Researcher: The target is the chromosomal replication initiator DnaA C-terminal domain-containing protein from Chryseobacterium: MSDKSSVLKKVKKIVSTEVGITGAELVSQCRKQEFVYARMIFTCICNKRFGITQKEIAEYLKLKQPMISLYLSNTVKDLQHNERFRRKYNACYDRLNKLEEFHDKIEARNRILSK

The starting nanobody, numbered sequentially along its chain, is: QVQLVESGGGLVQAGGSLRLSCAVSGRTRSIQFLGWFRQAPGKEREFVAGINVFAGTTYVADSAKGRFTISRDNAKNSVYLQMDSLKPEDTALYYCAASTRFPYTDDEIVKAKYYWGQGTQVTVSS

Predicted complex (target, then binder):
């Protein structure tokens, strides 16, 4: 388990890659739709999967906390009604799962090779 | 990987109640959907109830609506199936299931890939 800063950086990299934008664009104030969608997916994963608080996410994105709450509620709606958004969200989840599986295998191998 | 261990099954008279529990361990942060399926002898496994981990939305099969309630304990990584007004046709091996995908339709729930528990037997006598 890494610290919160490490998680935020990892999720930013994964989400920006899957959405097809830069990490800088993800954390920017630009309201272009794909940037907003990336911030929504980033927010949901950081909050729901990793337990990073809405306040901490707001500080990282330089947004006010009510915007983070709005991102979470809109993410639920888009996961239900927007197939393109849902596919990108699931792709981000799949990549995270693969990274964690890889790390688990490395950890298990290192445990066997050490005392 | 994800491991699932069911408990709470048993023998109960028709009209009675049981509460099934499923303890979830391993890579639990990857899970987006938890649910219960059942399989009676000679029948195909069928969906009973499920819960979306993120949204908290619950899904209950028509055969169980009004009688079964699914709930989740985030702190214990557990999911529960409260079964009330049990009928002999509820007799089956009940399986806990977990998916890493976010389903939103009945078809997606049925077609998802699941990690499975070993099952717990529920027998309802008349």
């Amino acid at each position: 388990m890494s610290d919160k800063s490490s998680v935020l950086k990892k999720v930013k990299k994964i989400v920006s890659t899957e959405v097809g934008i830069t990490g800088a664009e993800l954390v920017s104030q630009c309201r272009k739709q794909e940037f907003v969608y990336a911030r929504m997916i980033f927010t949901c994963i950081c909050n729901k999967r990793f337990g990073i608080t809405q306040k901490e996410i707001a500080e990282y994105l330089k947004l006010k906390q009510p915007m983070i709450s709005l991102y979470l509620s809109n993410t639920v709606k888009d996961l239900q009604h927007n197939e393109r958004f849902r596919r990108k969200y699931n792709a981000c989840y799949d990549r995270l799962n693969k990274l964690e599986e890889f790390h688990d295998k490395i950890e298990a191998r290192n445990r066997i090779l050490s005392k | 990987q994800v491991q699932l261990v069911e408990s709470g099954g048993g023998l109960v008279q028709a009209g009675g109640s049981l509460r099934l529990s499923c303890a979830v361990s391993g890579r639990t942060r990857s899970i987006q959907f938890l649910g219960w399926f059942r399989q009676a002898p000679g029948k195909e496994r069928e969906f009973v109830a499920g819960i979306n981990v993120f949204a908290g939305t619950t899904y209950v099969a028509d055969s169980a609506k009004g009688r079964f309630t699914i709930s989740r304990d985030n702190a214990k990584n557990s999911v529960y199936l409260q079964m009330d007004s049990l009928k002999p046709e509820d007799t089956a091996l009940y399986y806990c299931a977990a998916s890493t995908r976010f389903p939103y339709t009945d078809d997606e729930i049925v077609k998802a890939k699941y990690y499975w528990g070993q099952g717990t037997q529920v027998t309802v006598s008349s």

Modeller: Every structure and binding effect here is computed rather than measured.

Researcher: Which way do the CDR3 mutations T100Y and R101S shift predicted affinity?

Modeller: Upward. Position 100 goes from grazing the target's Y93 and N97 to packing against N97, and binder Y115 gains a hydrogen bond to N97. Serine gives up arginine's salt bridge to target D94, so the gain may come despite that change. The pair becomes the template.

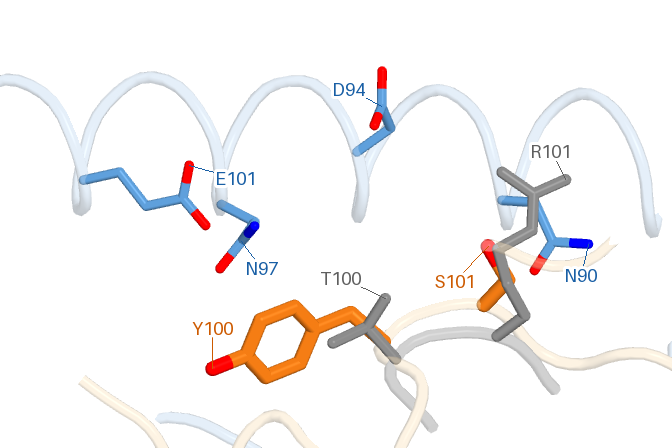
T100Y and R101S near target N90, D94, N97 and E101, with old side chains gray, new ones orange and target residues blue. Only one of the repeated predictions is pictured each time, with dashes for its possible hydrogen bonds; a bond that most other predictions lack is treated as absent in the text.

Researcher: Is Y104D, in CDR3, predicted to gain affinity?

Modeller: No, it loses a great deal. Tyrosine rests against target Q80 and R86, while the aspartate design has no reliable pose to interpret. The template stays.

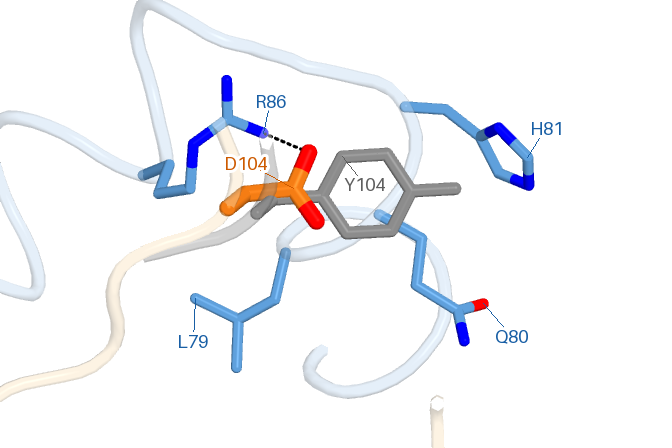
Y104D with target L79, Q80, H81 and R86.

Researcher: True or false: I31V in CDR1, with S101L, costs predicted binding.

Modeller: True, heavily, so both are dropped. Neither side chain at 31 holds a steady contact. Leucine packs against target N90, which serine only brushes, but binder Y115 loses its bond to N97. That hardly explains so large a fall.

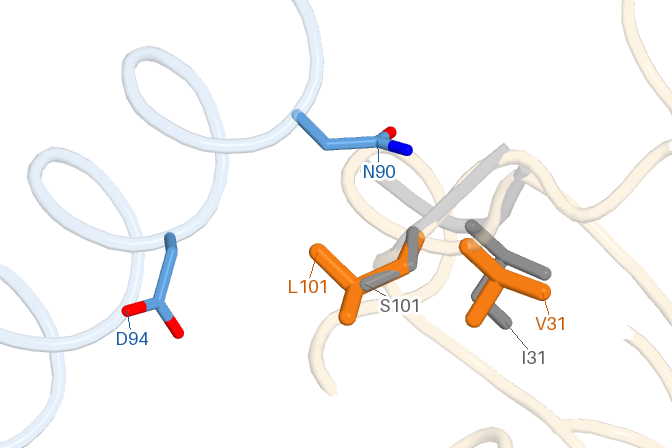
S101L and I31V with target N90 and D94.

Researcher: Does N52Q in CDR2, with S101L, make a better or worse binder?

Modeller: A far worse one, by prediction, and the template stays. Position 52 has no lasting contact either way. Leucine again meets target N90 and the Y115 bond again goes, while binder R29 nears the like-charged target R49. The shared leucine is a suspect, but neither round isolates it.

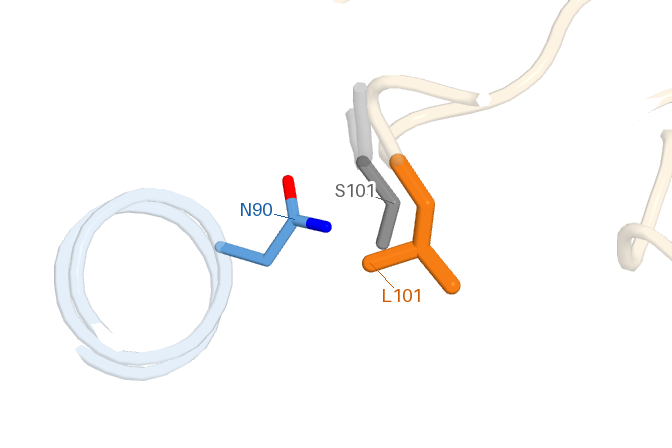
S101L beside target N90.

Researcher: Where does Y104A send affinity?

Modeller: Likely up, and it joins the template. Alanine keeps tyrosine's contacts with target Q80 and R86, suggesting that the ring is unnecessary and a small side chain seats the loop better. Binder S30 also moves from target R49 to Y93 and N97, replacing Y115 as the hydrogen-bond partner of N97.

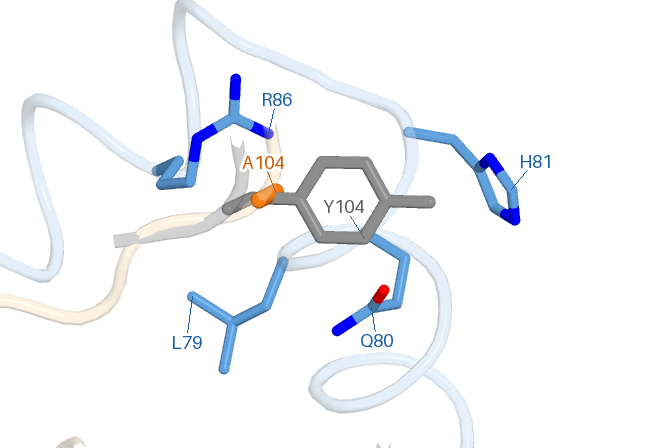
Y104A with target L79, Q80, H81 and R86.

Researcher: Do F102T and E108I, both in CDR3, raise predicted affinity?

Modeller: No, it falls steeply, and both are discarded. F102 lies against target L79, Q80, R86 and Y89, with a backbone hydrogen bond to N90, and E108 forms a salt bridge with R86. Without that ring and charge no dependable pose emerges, and either loss could be responsible.

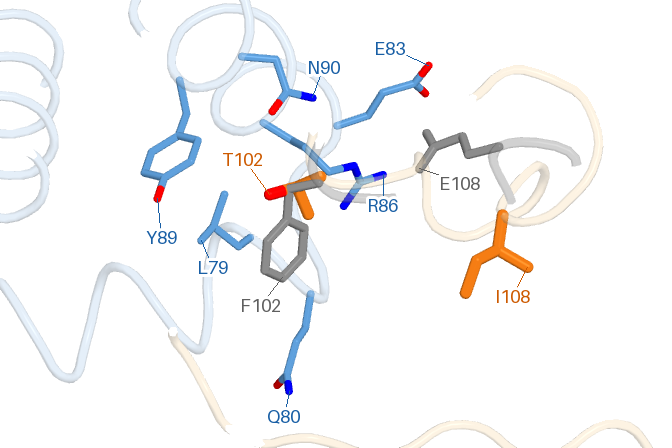
F102T and E108I with target L79, Q80, E83, R86, Y89 and N90.

Researcher: True or false: N52Q with the CDR3 mutation P103L weakens binding.

Modeller: False; predicted binding improves, and both enter the template. Asparagine only skims target Q80, whereas glutamine, one carbon longer, hydrogen-bonds to it. Position 103 makes no steady contact either way, though replacing proline could free the loop, so the credit cannot be divided.

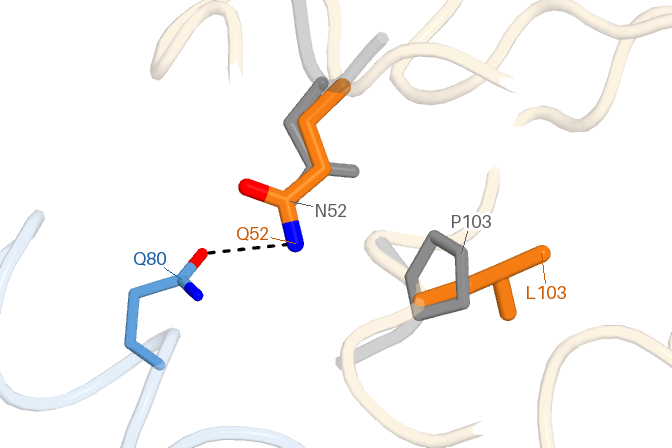
N52Q and P103L with target Q80.

Researcher: Better or worse with Q52F and S101K?

Modeller: Worse in the model, so neither stays. Phenylalanine cannot replace glutamine's hydrogen bond and loses touch with target Q80, a plausible cause. Lysine packs on target N90 more than serine does, but forms no salt bridge with D94.

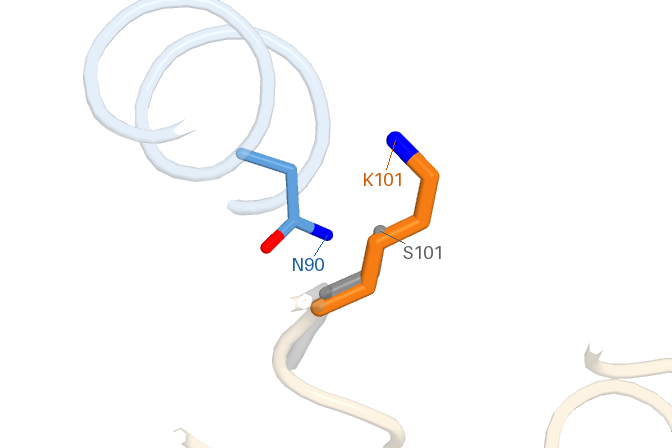
S101K beside target N90.

Researcher: Which way does S101L alone move predicted affinity?

Modeller: Neither way to speak of, and serine stays. Leucine adds packing on target N90, while binder S30 loses Y93 and N97, and other hydrogen bonds form. Since this template already contains Q52, leucine's effect seems to depend on the rest of the design.

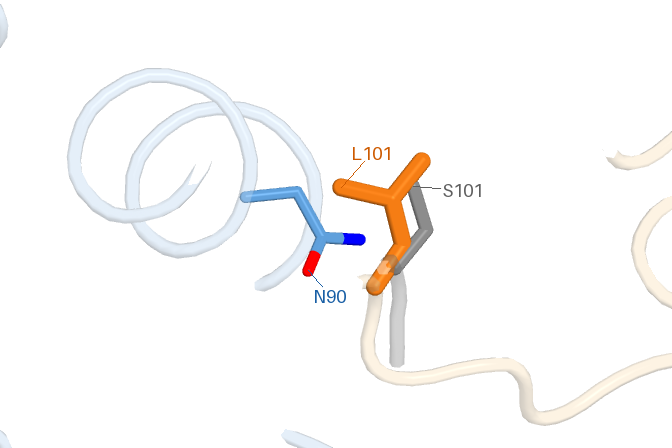
S101L next to target N90.

Researcher: Are A104E and E108D a gain for affinity?

Modeller: No, a predicted loss, and they are set aside. Glutamate at 104 still touches target Q80 and R86, but the shorter aspartate at 108 loses the salt bridge to R86. Lost reach at 108 and added bulk or charge at 104 could each contribute.

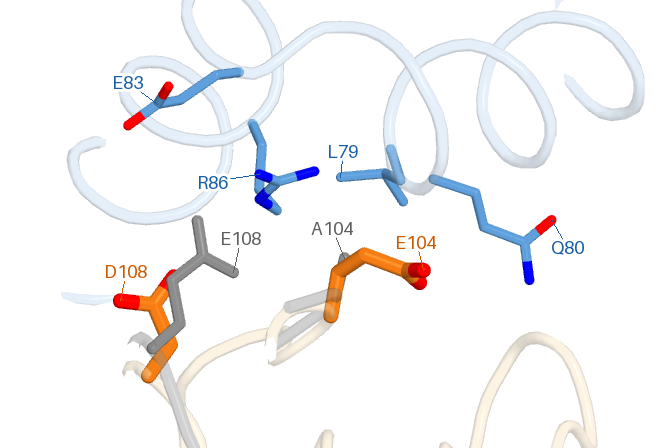
A104E and E108D with target L79, Q80, E83 and R86.

Researcher: True or false: A104D costs the binder affinity.

Modeller: True, the predicted cost is large, so alanine stays. Aspartate keeps contact with target R86 but forms no salt bridge, and it loses Q80. It probably pays for shedding water without gaining a charged partner.

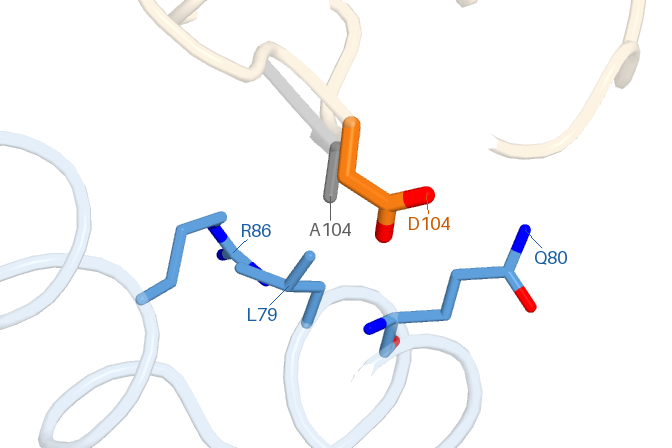
A104D with target L79, Q80 and R86.

Researcher: Is the binder better or worse with A104Y?

Modeller: Much worse, as modelled, and the template is unchanged. Tyrosine touches the same target residues as alanine, Q80 and R86, so the contacts alone don't explain it. Together with the earlier Y104A round, it suggests that room is limited here.

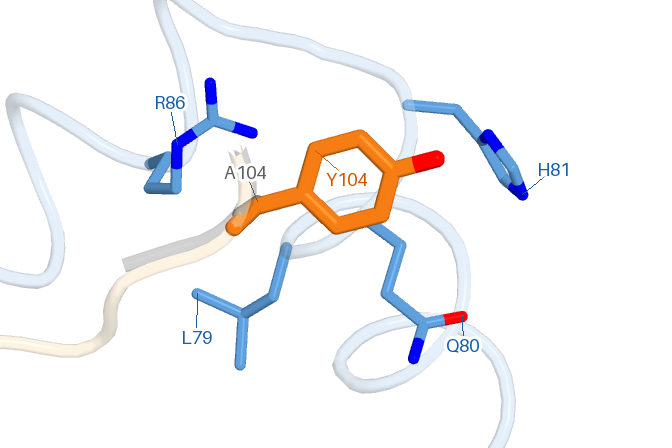
A104Y with target L79, Q80, H81 and R86.

Researcher: In which direction do R27H, in CDR1, and F102M shift affinity?

Modeller: Downward, by prediction, so neither is kept. Histidine, shorter and mostly neutral, loses arginine's salt bridge to the target's D104. Methionine preserves the contacts with target L79, R86, Y89 and N90. The lost bridge is the visible change, though a flexible chain may also fit less well than a ring.

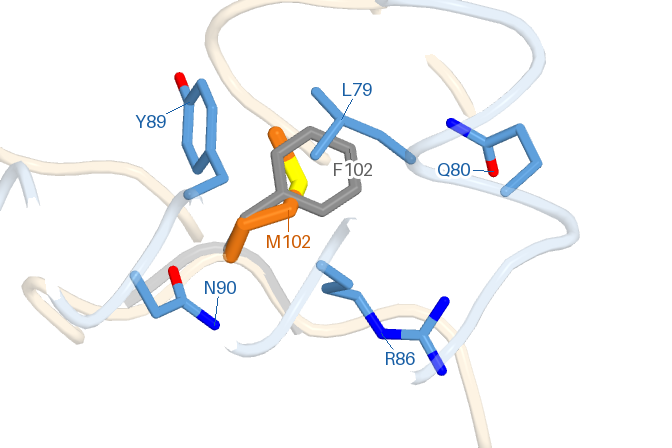
F102M with target L79, Q80, R86, Y89 and N90.

Researcher: Do I31V and S101R improve predicted affinity?

Modeller: Yes, and both join the template. Where serine only brushes target N90, arginine packs against it and restores the starting salt bridge to D94, which neither leucine nor lysine makes. That is the likelier cause, though valine, still without a steady contact, could act indirectly.

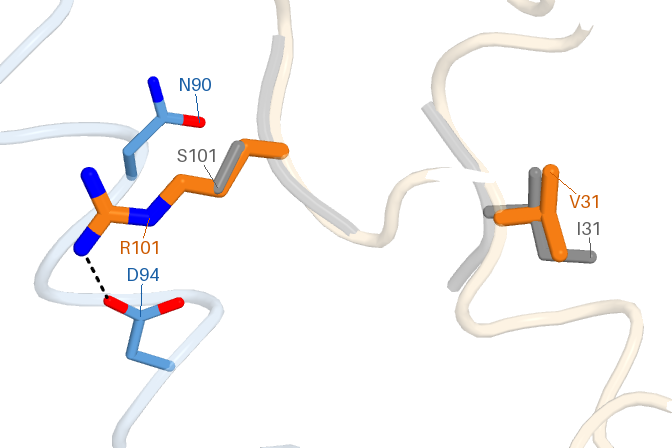
S101R and I31V with target N90 and D94.

Researcher: True or false: F54K and Y59L, both in CDR2, sacrifice binding.

Modeller: False; predicted binding is about the same, and the template stays. Phenylalanine's packing on target K48 gives way to lysine's glancing contacts with C44, K48, Y89 and Y93. Position 59 loses a faint touch on target Q80. Neither ring seems essential.

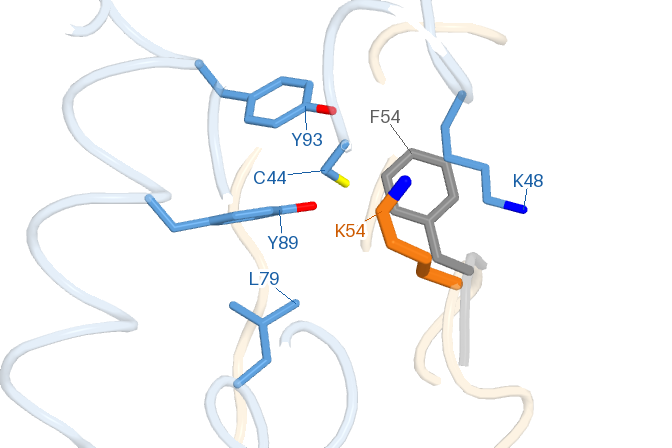
F54K with target C44, K48, L79, Y89 and Y93.

Researcher: Do S30L, in CDR1, and A104H make a better or worse binder?

Modeller: A far worse one in the prediction, and both are dropped. Leucine packs on target R49 but cannot make serine's hydrogen bonds to R49 and N97. Histidine keeps alanine's contacts and adds a bond to the target's Q80 backbone, yet brings bulk back to 104. Either could hurt.

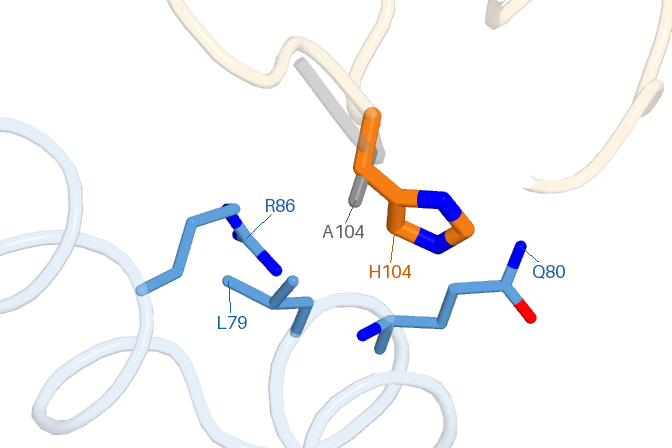
A104H with target L79, Q80 and R86.

Researcher: Which way does affinity go with S30T and Q32F in CDR1?

Modeller: Sharply down, by prediction, leaving the template as it is. Threonine retains a hydroxyl but loses both of serine's hydrogen bonds, only grazing target R49 and E100. Phenylalanine keeps glutamine's packing on target Y89 and Y93 and adds K48, but loses the hydrogen bond to Y89. Extra packing apparently cannot replace these polar contacts.

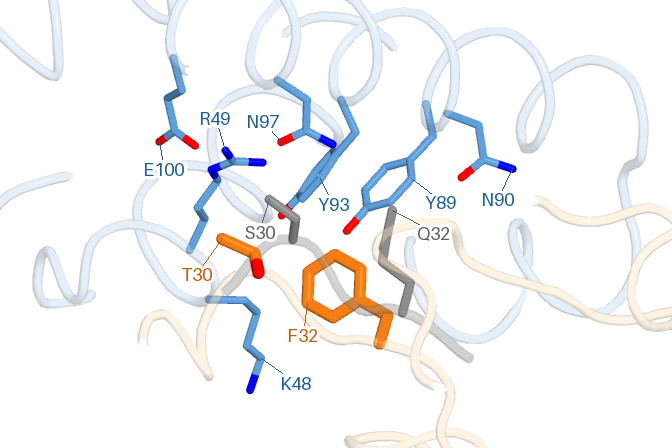
Q32F and S30T with target K48, R49, Y89, N90, Y93, N97 and E100.

Researcher: Which design is best overall?

Modeller: The one carrying I31V, N52Q, T100Y, P103L and Y104A, with R101 restored. It is predicted to bind far better than the start, with a confidently modelled interface: QVQLVESGGGLVQAGGSLRLSCAVSGRTRSVQFLGWFRQAPGKEREFVAGIQVFAGTTYVADSAKGRFTISRDNAKNSVYLQMDSLKPEDTALYYCAASYRFLATDDEIVKAKYYWGQGTQVTVSS

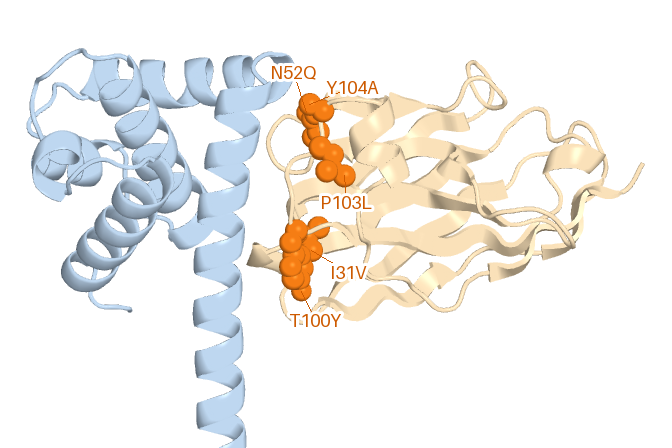
The final complex, with the target pale blue, the binder pale orange and side chains that differ from the start as orange spheres.

Researcher: What does this target want from a binder?

Modeller: The predictions favor a CDR3 that fits closely against the target's helices. That means a large hydrophobic side chain like F102 against target L79 and Y89, and a small, uncharged one at 104 against Q80 and R86. Around these they favor long charged side chains, with binder R101 reaching target D94, E108 reaching R86, and R27 reaching the target's E100 and D104. Hydrogen bonds complete the site, from binder S30 to target R49 and N97, Q32 to Y89, and Q52 to Q80.

Binder positions 54 and 59 look tolerant. The predictions disfavor bulk or an acid at 104, which is the best-supported lesson because single mutations show it. On the weaker evidence of paired mutations, they also disfavor shortening the salt-bridging side chains or swapping hydrogen-bonding ones for hydrophobic ones.